A phenylalanine on a helix of the EexN family lipoprotein lies at the heart of this binding site. Neighbouring phenylalanines extend it into an oily patch, with polar and charged residues alongside. The binder is a nanobody.

Target sequence: MKKILILVVLFLTGCDNNKTVSYWSEHPEERTDYLKKCRNGDVDRSSQNCENARISQSREKTSESFKFFENAFKN

Starting nanobody: QVQLVESGGGLVQAGGSLRLSCAASGYTSSDYSHGWFRQAPGKEREGVAAMSADGTNILYADSVKGRFTISRDKGKNTVYLQMDSLKPEDTATYYCAAVGFRPLGGLEYHWGQGTQVTVSS

In silico complex, binder last:
């Protein structure tokens, strides 16, 4: 009983699966799939995971579009 | 469907000020990086000022730093170029540009038709 209880408590207190904005930025395909779950409600759309995935996507869009201006100003 | 319309150009004496506007339609400006370019007759088009989509990065050409300010009103979907301490060398056609990330990948680019700024000595 005590050993089983310890193992069960360890399972119940296992690591939270919250991923950072950096993680999502390094895994764009997983990010795309996960954001689909956020939109569909398959996961909690207000969760930290969904928010961090959205932030990652927004930053990528911003970085890519701004590179045009950075390159054009080097003219 | 995407349109950029510049306004606010005109004739001004050296030392004066103008504010250019770039009214955008057909998209949400927070999804696009924006910039101003200018071209004087017989010269190549040059960058003047740019702002990233989230507003955290701003570029200015060295020739306009401290005199020009790019800004945005998200509610009006409009980008501005405040031009102070104008010089005859600032005389050019000014163009607004917008660059966004397409949902399916790649970038899309939009240009206005330009507004004339003439600075007399």
């Amino acid at each position: 009983m005590k050993k089983i209880l310890i193992l069960v408590v360890l399972f119940l207190t296992g690591c939270d699966n919250n991923k950072t904005v950096s993680y999502w930025s390094e895994h764009p395909e997983e990010r795309t799939d996960y954001l689909k779950k956020c939109r569909n409600g398959d996961v909690d759309r207000s969760s930290q995971n969904c928010e961090n995935a959205r932030i990652s996507q927004s930053r990528e869009k911003t970085s890519e579009s701004f590179k045009f201006f950075e390159n054009a100003f080097k003219n | 469907q995407v349109q950029l319309v510049e306004s606010g150009g005109g004739l001004v004496q050296a030392g004066g000020s103008l504010r250019l506007s770039c009214a955008a339609s057909g998209y949400t400006s927070s999804d696009y990086s924006h910039g101003w370019f200018r071209q004087a007759p017989g010269k190549e088009r040059e960058g003047v000022a740019a702002m990233s989509a989230d507003g955290t990065n701003i570029l200015y050409a060295d020739s306009v730093k401290g005199r020009f300010t790019i800004s945005r009103d998200k509610g009006k979907n409009t980008v501005y170029l405040q031009m102070d301490s104008l010089k005859p060398e600032d005389t050019a056609t000014y163009y607004c540009a917008a660059v966004g990330f397409r949902p399916l990948g790649g970038l899309e680019y939009h240009w206005g038709q330009g507004t004339q700024v003439t600075v007399s000595s």

That central residue is the target's Phe69, surrounded by the binder's Ser33, Phe37, Ala50, Ala97 and Val99. Numbering runs sequentially along each chain, without an antibody scheme.

Nothing here is measured in a lab: the structures are computed, and each effect is judged from the predicted interface. A script makes each candidate by changing the parent, the best design so far.

## Candidate 1: Neighbours in CDR3

G100A+F101Y replaces a glycine that grazes the target's Ser65 and a phenylalanine lying against its Lys61 and Glu64. The pair is expected to enhance affinity, and this becomes the parent. Tyr101 also reaches target Glu60 and Ser65, while binder Pro103 meets Lys61. A hydroxyl plausibly suits this polar stretch, and alanine may steady the loop, although binder Arg102 now sits near the similarly charged Lys61.

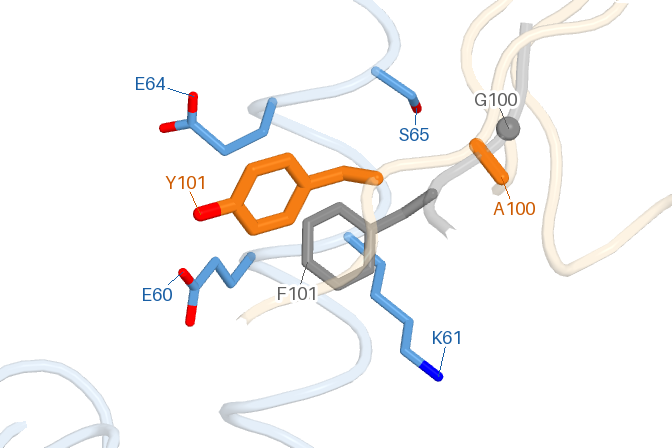
F101Y and G100A, with old side chains gray, new ones orange, and target Glu60, Lys61, Glu64 and Ser65 blue. Here and below, any dashes link polar atoms that lie close in one sampled model; the text follows the consensus of the predictions, so the two can differ.

## Candidate 2: Serine, proline, glycine

In N57S+A100P+L104G, the outgoing residues touch target Phe66, Ser65 (lightly) and Thr32, respectively. Binding is predicted to diminish. Ser57 keeps Phe66, but Pro100 and Gly104 have no lasting partners, and binder Tyr101 loses target Glu60 and Ser65. Proline's constrained backbone may misplace the loop.

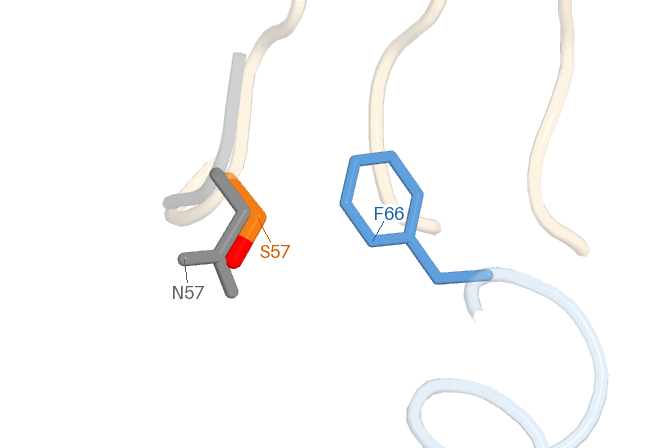
N57S beside target Phe66.

## Candidate 3: Further along CDR3

L104G+Y109E removes a leucine resting on target Thr32 and a tyrosine on target Phe68. Affinity is expected to stay about level, so the parent stands. The Thr32 contact goes, but Glu109 still meets Phe68, joined by binder Trp111, which may compensate.

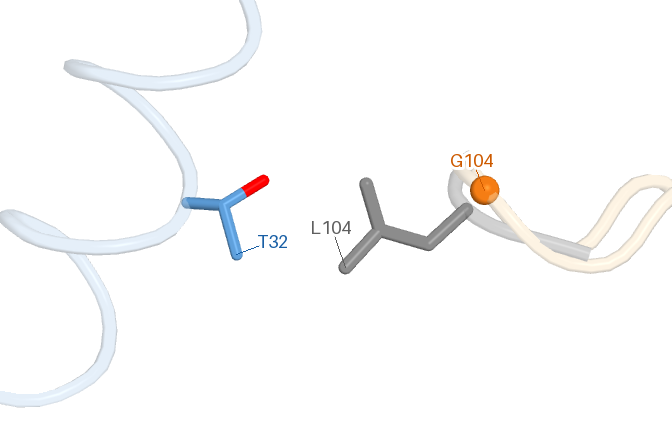
L104G beside target Thr32.

## Candidate 4: A change in each loop

G35E+N57I+L104W alters a glycine just brushing target Phe69, plus the residues against target Phe66 and Thr32. This is expected to hurt badly, and no reliable binding pose emerges. Glutamate is a likely cause, since burying a charge against an aromatic ring is costly.

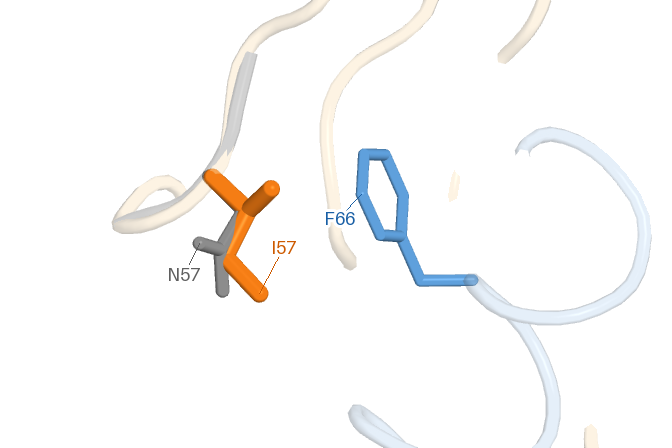
N57I near target Phe66, overlaid on the parent's pose.

## Candidate 5: Tyrosine at 35

G35Y+D54S replaces the same glycine near target Phe69 and an aspartate against target Thr62. Predicted binding diminishes sharply, leaving the complex's arrangement uncertain. Tyrosine is uncharged, so the trouble may be a lack of room.

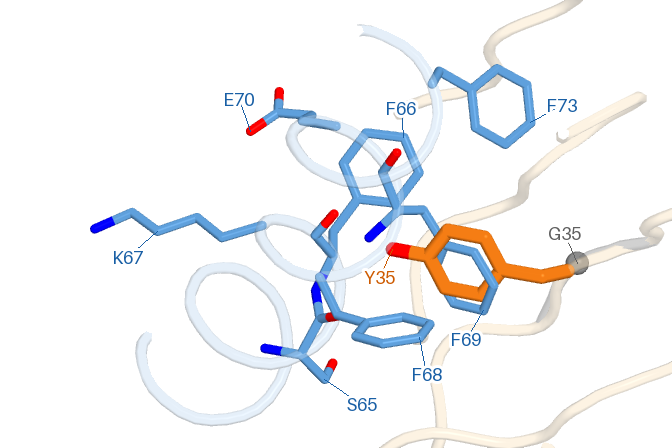
G35Y overlaid on the parent's pose, among target Phe66, Phe68, Phe69 and Phe73.

## Candidate 6: Serine and phenylalanine

D54S+Y101F changes the aspartate on target Thr62 and the tyrosine spanning target Glu60, Lys61, Glu64 and Ser65. Together they are expected to reduce affinity. Ser54 only skims Thr62, and Phe101 lets go of Ser65. Either loss could be responsible.

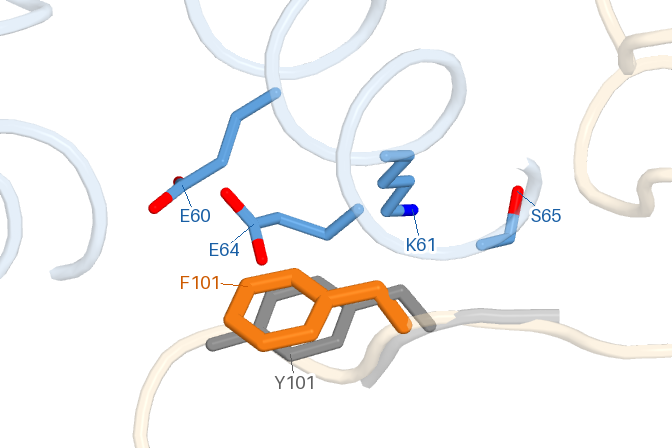
Y101F with target Glu60, Lys61, Glu64 and Ser65.

## Candidate 7: Rings beside rings

G35F+A50Y+P103Q changes the glycine by target Phe69, an alanine against target Phe69 and Phe73, and a proline on target Gln57 and Lys61. A large reduction in affinity is expected, with no dependable pose. The small residues probably leave a hollow for the target's rings, which added rings would fill.

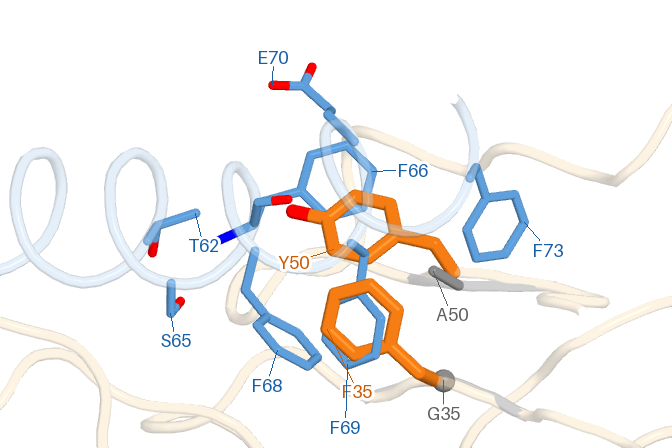
A50Y and G35F on the parent's pose, with target Phe66, Phe69 and Phe73.

## Candidate 8: Tryptophan at 35

G35W+L59N swaps the glycine near target Phe69 and a leucine lying across target Phe66, Glu70 and Phe73. The combination is predicted to diminish binding greatly, and the nanobody finds no convincing placement. Tryptophan likely crowds Phe69, while asparagine offers less oily surface than leucine.

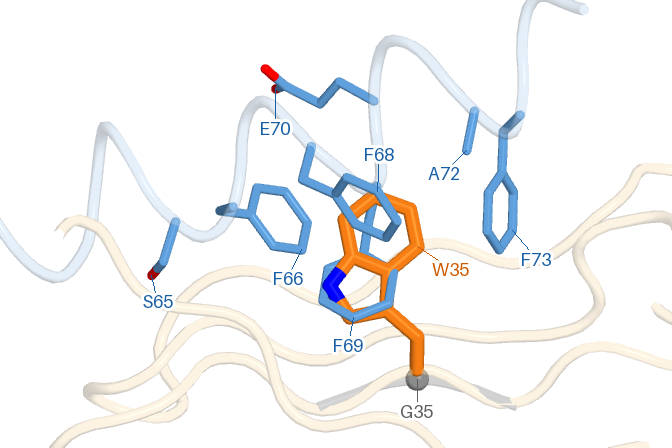
G35W on the parent's pose, near target Phe68, Phe69 and Phe73.

## Candidate 9: Charges and a proline

N57R+A100P+Y109E replaces residues touching target Phe66, Ser65 (faintly) and Phe68, in that order. The set is expected to hurt. Arg57 keeps Phe66 and forms a salt bridge with target Glu70, but binder Tyr101 loses Ser65 and binder Pro103 leaves target Lys61. A loop disturbed by Pro100 may outweigh the bridge.

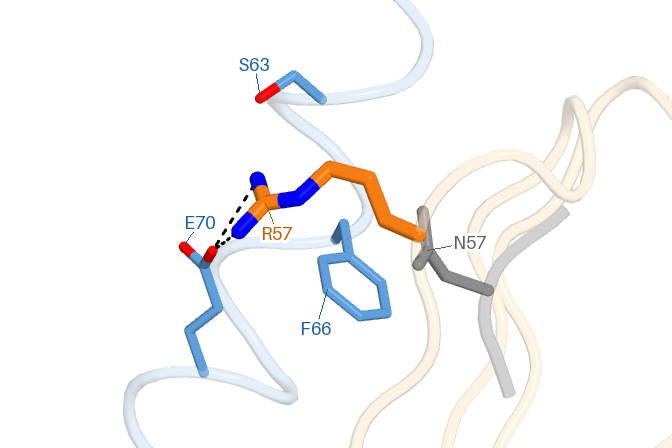
N57R with target Phe66 and Glu70.

## Candidate 10: Longer side chains

A50Q+A97M+Y101R changes both alanines against target Phe69, along with the tyrosine beside target Lys61 and its neighbours. Affinity is expected to fall steeply. There is no trustworthy pose to inspect, but crowding around Phe69 is a reasonable guess.

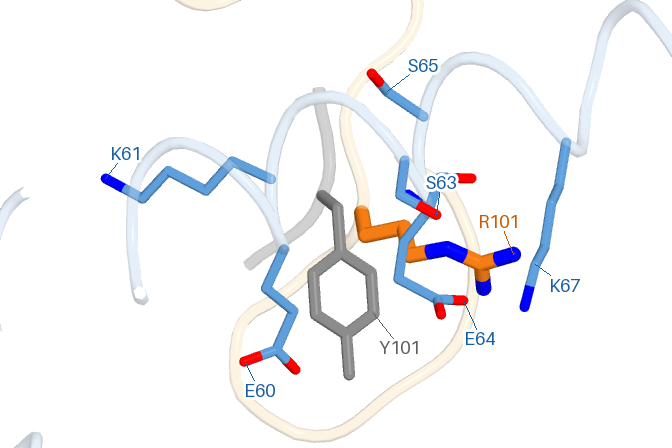
Y101R overlaid on the parent's pose, with target Glu60, Lys61 and Glu64.

## Candidate 11: Aspartate in CDR1

S33D+D54W+Y101F replaces a serine that hydrogen-bonds to target Ser65 and the Phe66 backbone, the aspartate on target Thr62, and the tyrosine on the polar stretch. These changes are expected to hurt severely, and the pose is unresolved. Asp33 may bury a charge where a small hydroxyl fits, though the other changes could contribute.

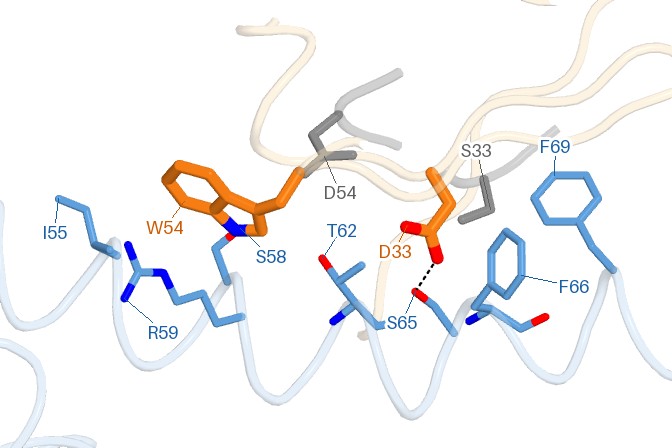
S33D and D54W with target Thr62, Ser65, Phe66 and Phe69.

## Candidate 12: Tryptophan, valine, histidine

N57W+I58V+Y101H alters an asparagine on target Phe66, an isoleucine grazing that ring, and the tyrosine by target Glu60 and Lys61. The prediction is greatly diminished binding. Without a credible pose, contacts cannot say which change matters.

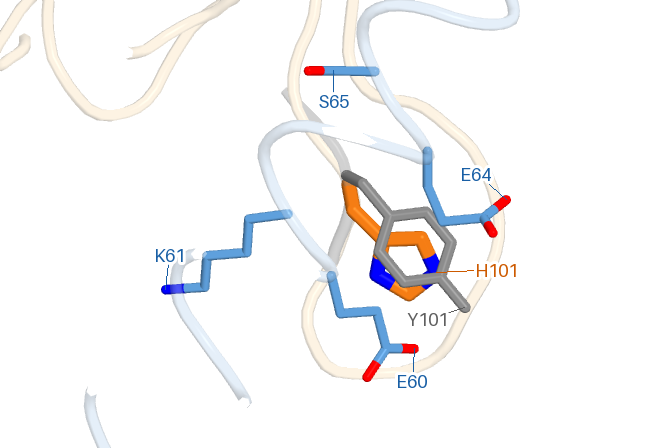
Y101H on the parent's pose, near target Glu60, Lys61, Glu64 and Ser65.

## Candidate 13: Within CDR2

A53S+T56L+N57R changes an alanine on target Thr62, a threonine with no regular partner, and the asparagine on target Phe66. The trio is predicted to boost binding and is carried forward. Ser53 hydrogen-bonds to Thr62, Arg57 lies along Phe66 while bridging to target Glu70, and Leu56 stays free. The new polar pairings probably help, although neither is tested alone.

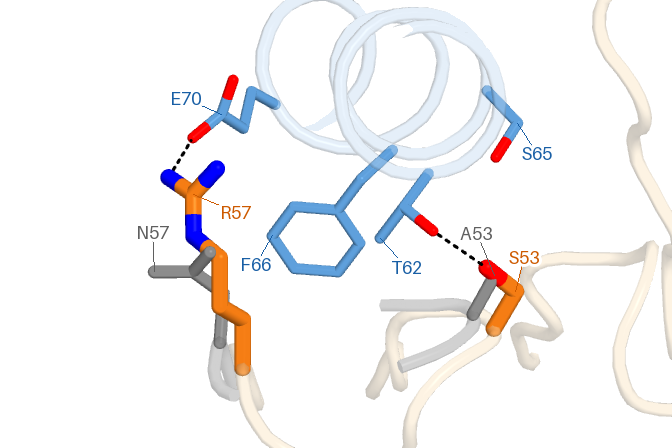
N57R and A53S with target Thr62, Phe66 and Glu70.

## Candidate 14: Positions 57, 100 and 105

R57S+A100P+G105V replaces the arginine on target Phe66 and Glu70, the alanine near target Ser65, and a glycine off the interface. Expect much reduced affinity. Ser57 retains Phe66 without the salt bridge, and binder Tyr101 loses a hydrogen bond to target Glu60. Fresh contacts from binder Leu107 and Trp111 apparently cannot compensate.

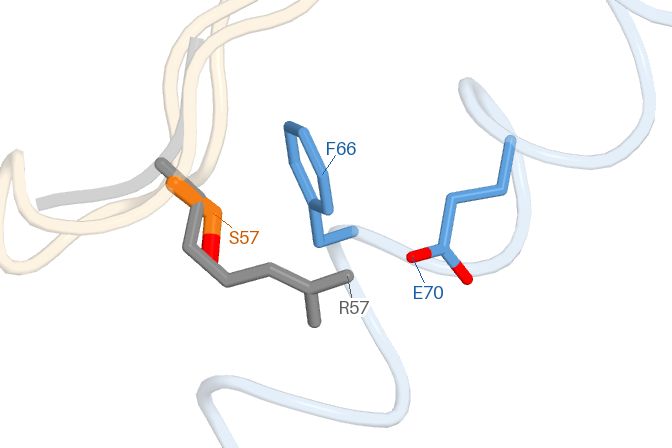
R57S with target Phe66 and Glu70.

## Candidate 15: Leucine, phenylalanine, aspartate

R57L+L59F+L104D changes the arginine paired with target Glu70, the leucine over target Phe66 and Phe73, and the leucine on target Glu29 and Thr32. This is expected to hurt greatly, and no clear pose appears. Leucine cannot form the bridge, and Asp104 might repel Glu29.

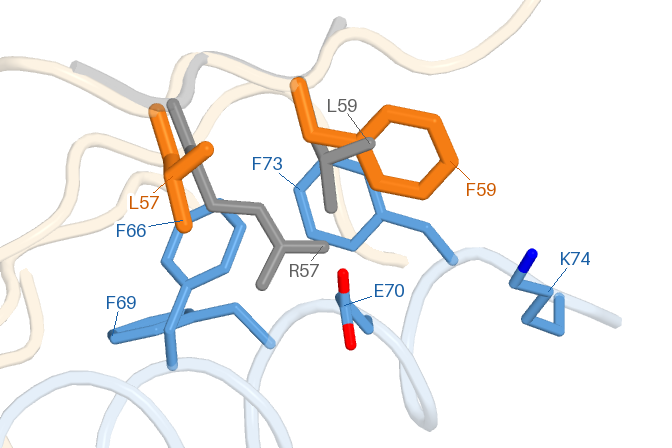
L59F and R57L with target Phe66, Glu70 and Phe73.

## Candidate 16: Around the rim

In S29L+I58T+G105R, the old serine and glycine make no consistent contact, and the isoleucine only brushes target Phe66. The changes are expected to help, giving a new parent. Thr58 still skims Phe66, while Leu29 and Arg105 find no stable partner, so the contacts do not explain the gain.

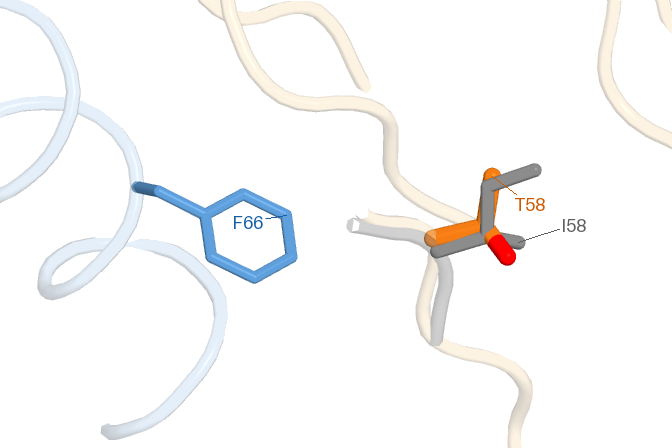
I58T beside target Phe66.

## Candidate 17: Along the aromatic face

H34F+L59W+V99N replaces a histidine grazing target Phe69, the leucine on target Glu70 and Phe73, and a valine against target Ser65, Phe68 and Phe69. Binding is predicted to diminish markedly. Trp59 loses Glu70, while the others keep their neighbours. Asn99 may pay a price for placing a polar amide among aromatic rings.

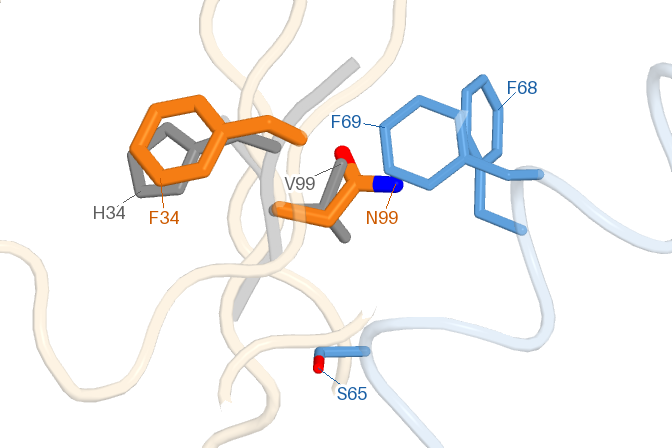
V99N and H34F with target Ser65, Phe68 and Phe69.

## Candidate 18: An isomer and an amide

L59I+Y101N changes the leucine on target Glu70 and Phe73 and the tyrosine hydrogen-bonded to target Glu60. The pair is expected to reduce affinity substantially. Ile59 adds target Phe66 and Phe69, but Asn101 loses Glu60, and binder Pro103 and Leu104 shed contacts too. Tyrosine may help hold CDR3 in place.

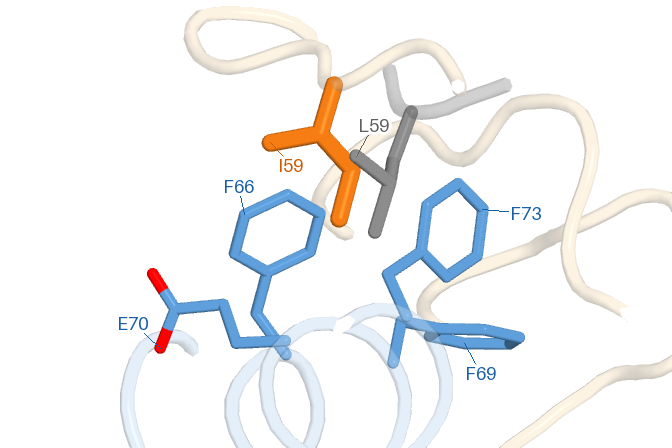
L59I with target Phe66, Phe69, Glu70 and Phe73.

## Candidate 19: Serine at 35

G35S+S53Y+D54N alters the glycine by target Phe69, the serine hydrogen-bonded to target Thr62, and the aspartate against that threonine. A steep drop in binding is predicted, with no settled pose. Even serine may be too large at 35, though bulky Tyr53 is equally suspect.

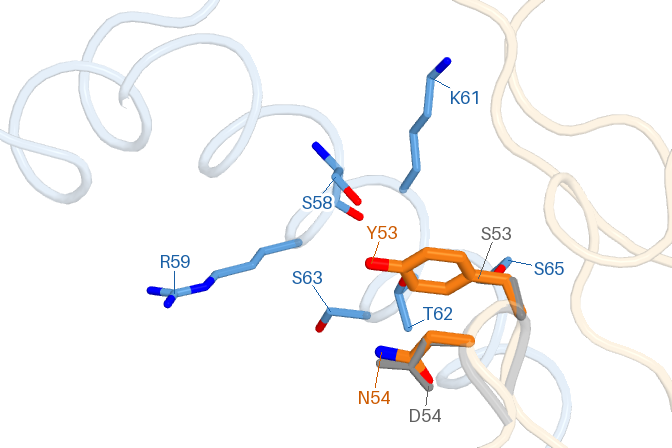
S53Y and D54N on the parent's pose, around target Thr62.

## What this target wants

Candidate 16 is the best design overall, combining G100A+F101Y, A53S+T56L+N57R and S29L+I58T+G105R. It is expected to have greatly enhanced affinity over the start, with moderate confidence in its modelled interface.

Final nanobody: QVQLVESGGGLVQAGGSLRLSCAASGYTLSDYSHGWFRQAPGKEREGVAAMSSDGLRTLYADSVKGRFTISRDKGKNTVYLQMDSLKPEDTATYYCAAVAYRPLRGLEYHWGQGTQVTVSS

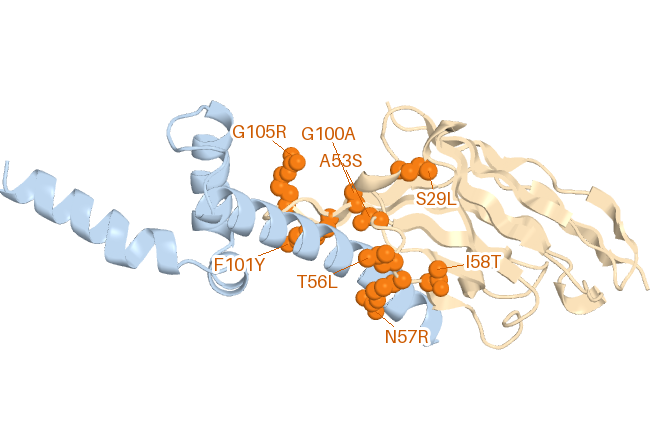
The final complex, with the target pale blue, the binder pale orange, and side chains that differ from the start as orange spheres.

The predictions favor a roomy, mostly nonpolar pocket for the target's Phe69. The binder's Gly35, Ala50 and Ala97 stay small, Phe37 and Val99 line the walls, and Leu59 covers target Phe73 nearby.

Around that core, they favor matched polar partners: binder Ser33 with target Ser65, Ser53 with target Thr62, Arg57 with target Glu70, and Tyr101 with target Glu60. Binder positions 104 and 109 look more tolerant.

They argue against bulk or charge in the pocket, proline at 100, and replacing Leu59 or Tyr101. Because every candidate carries several changes, each of these preferences is an inference from combinations.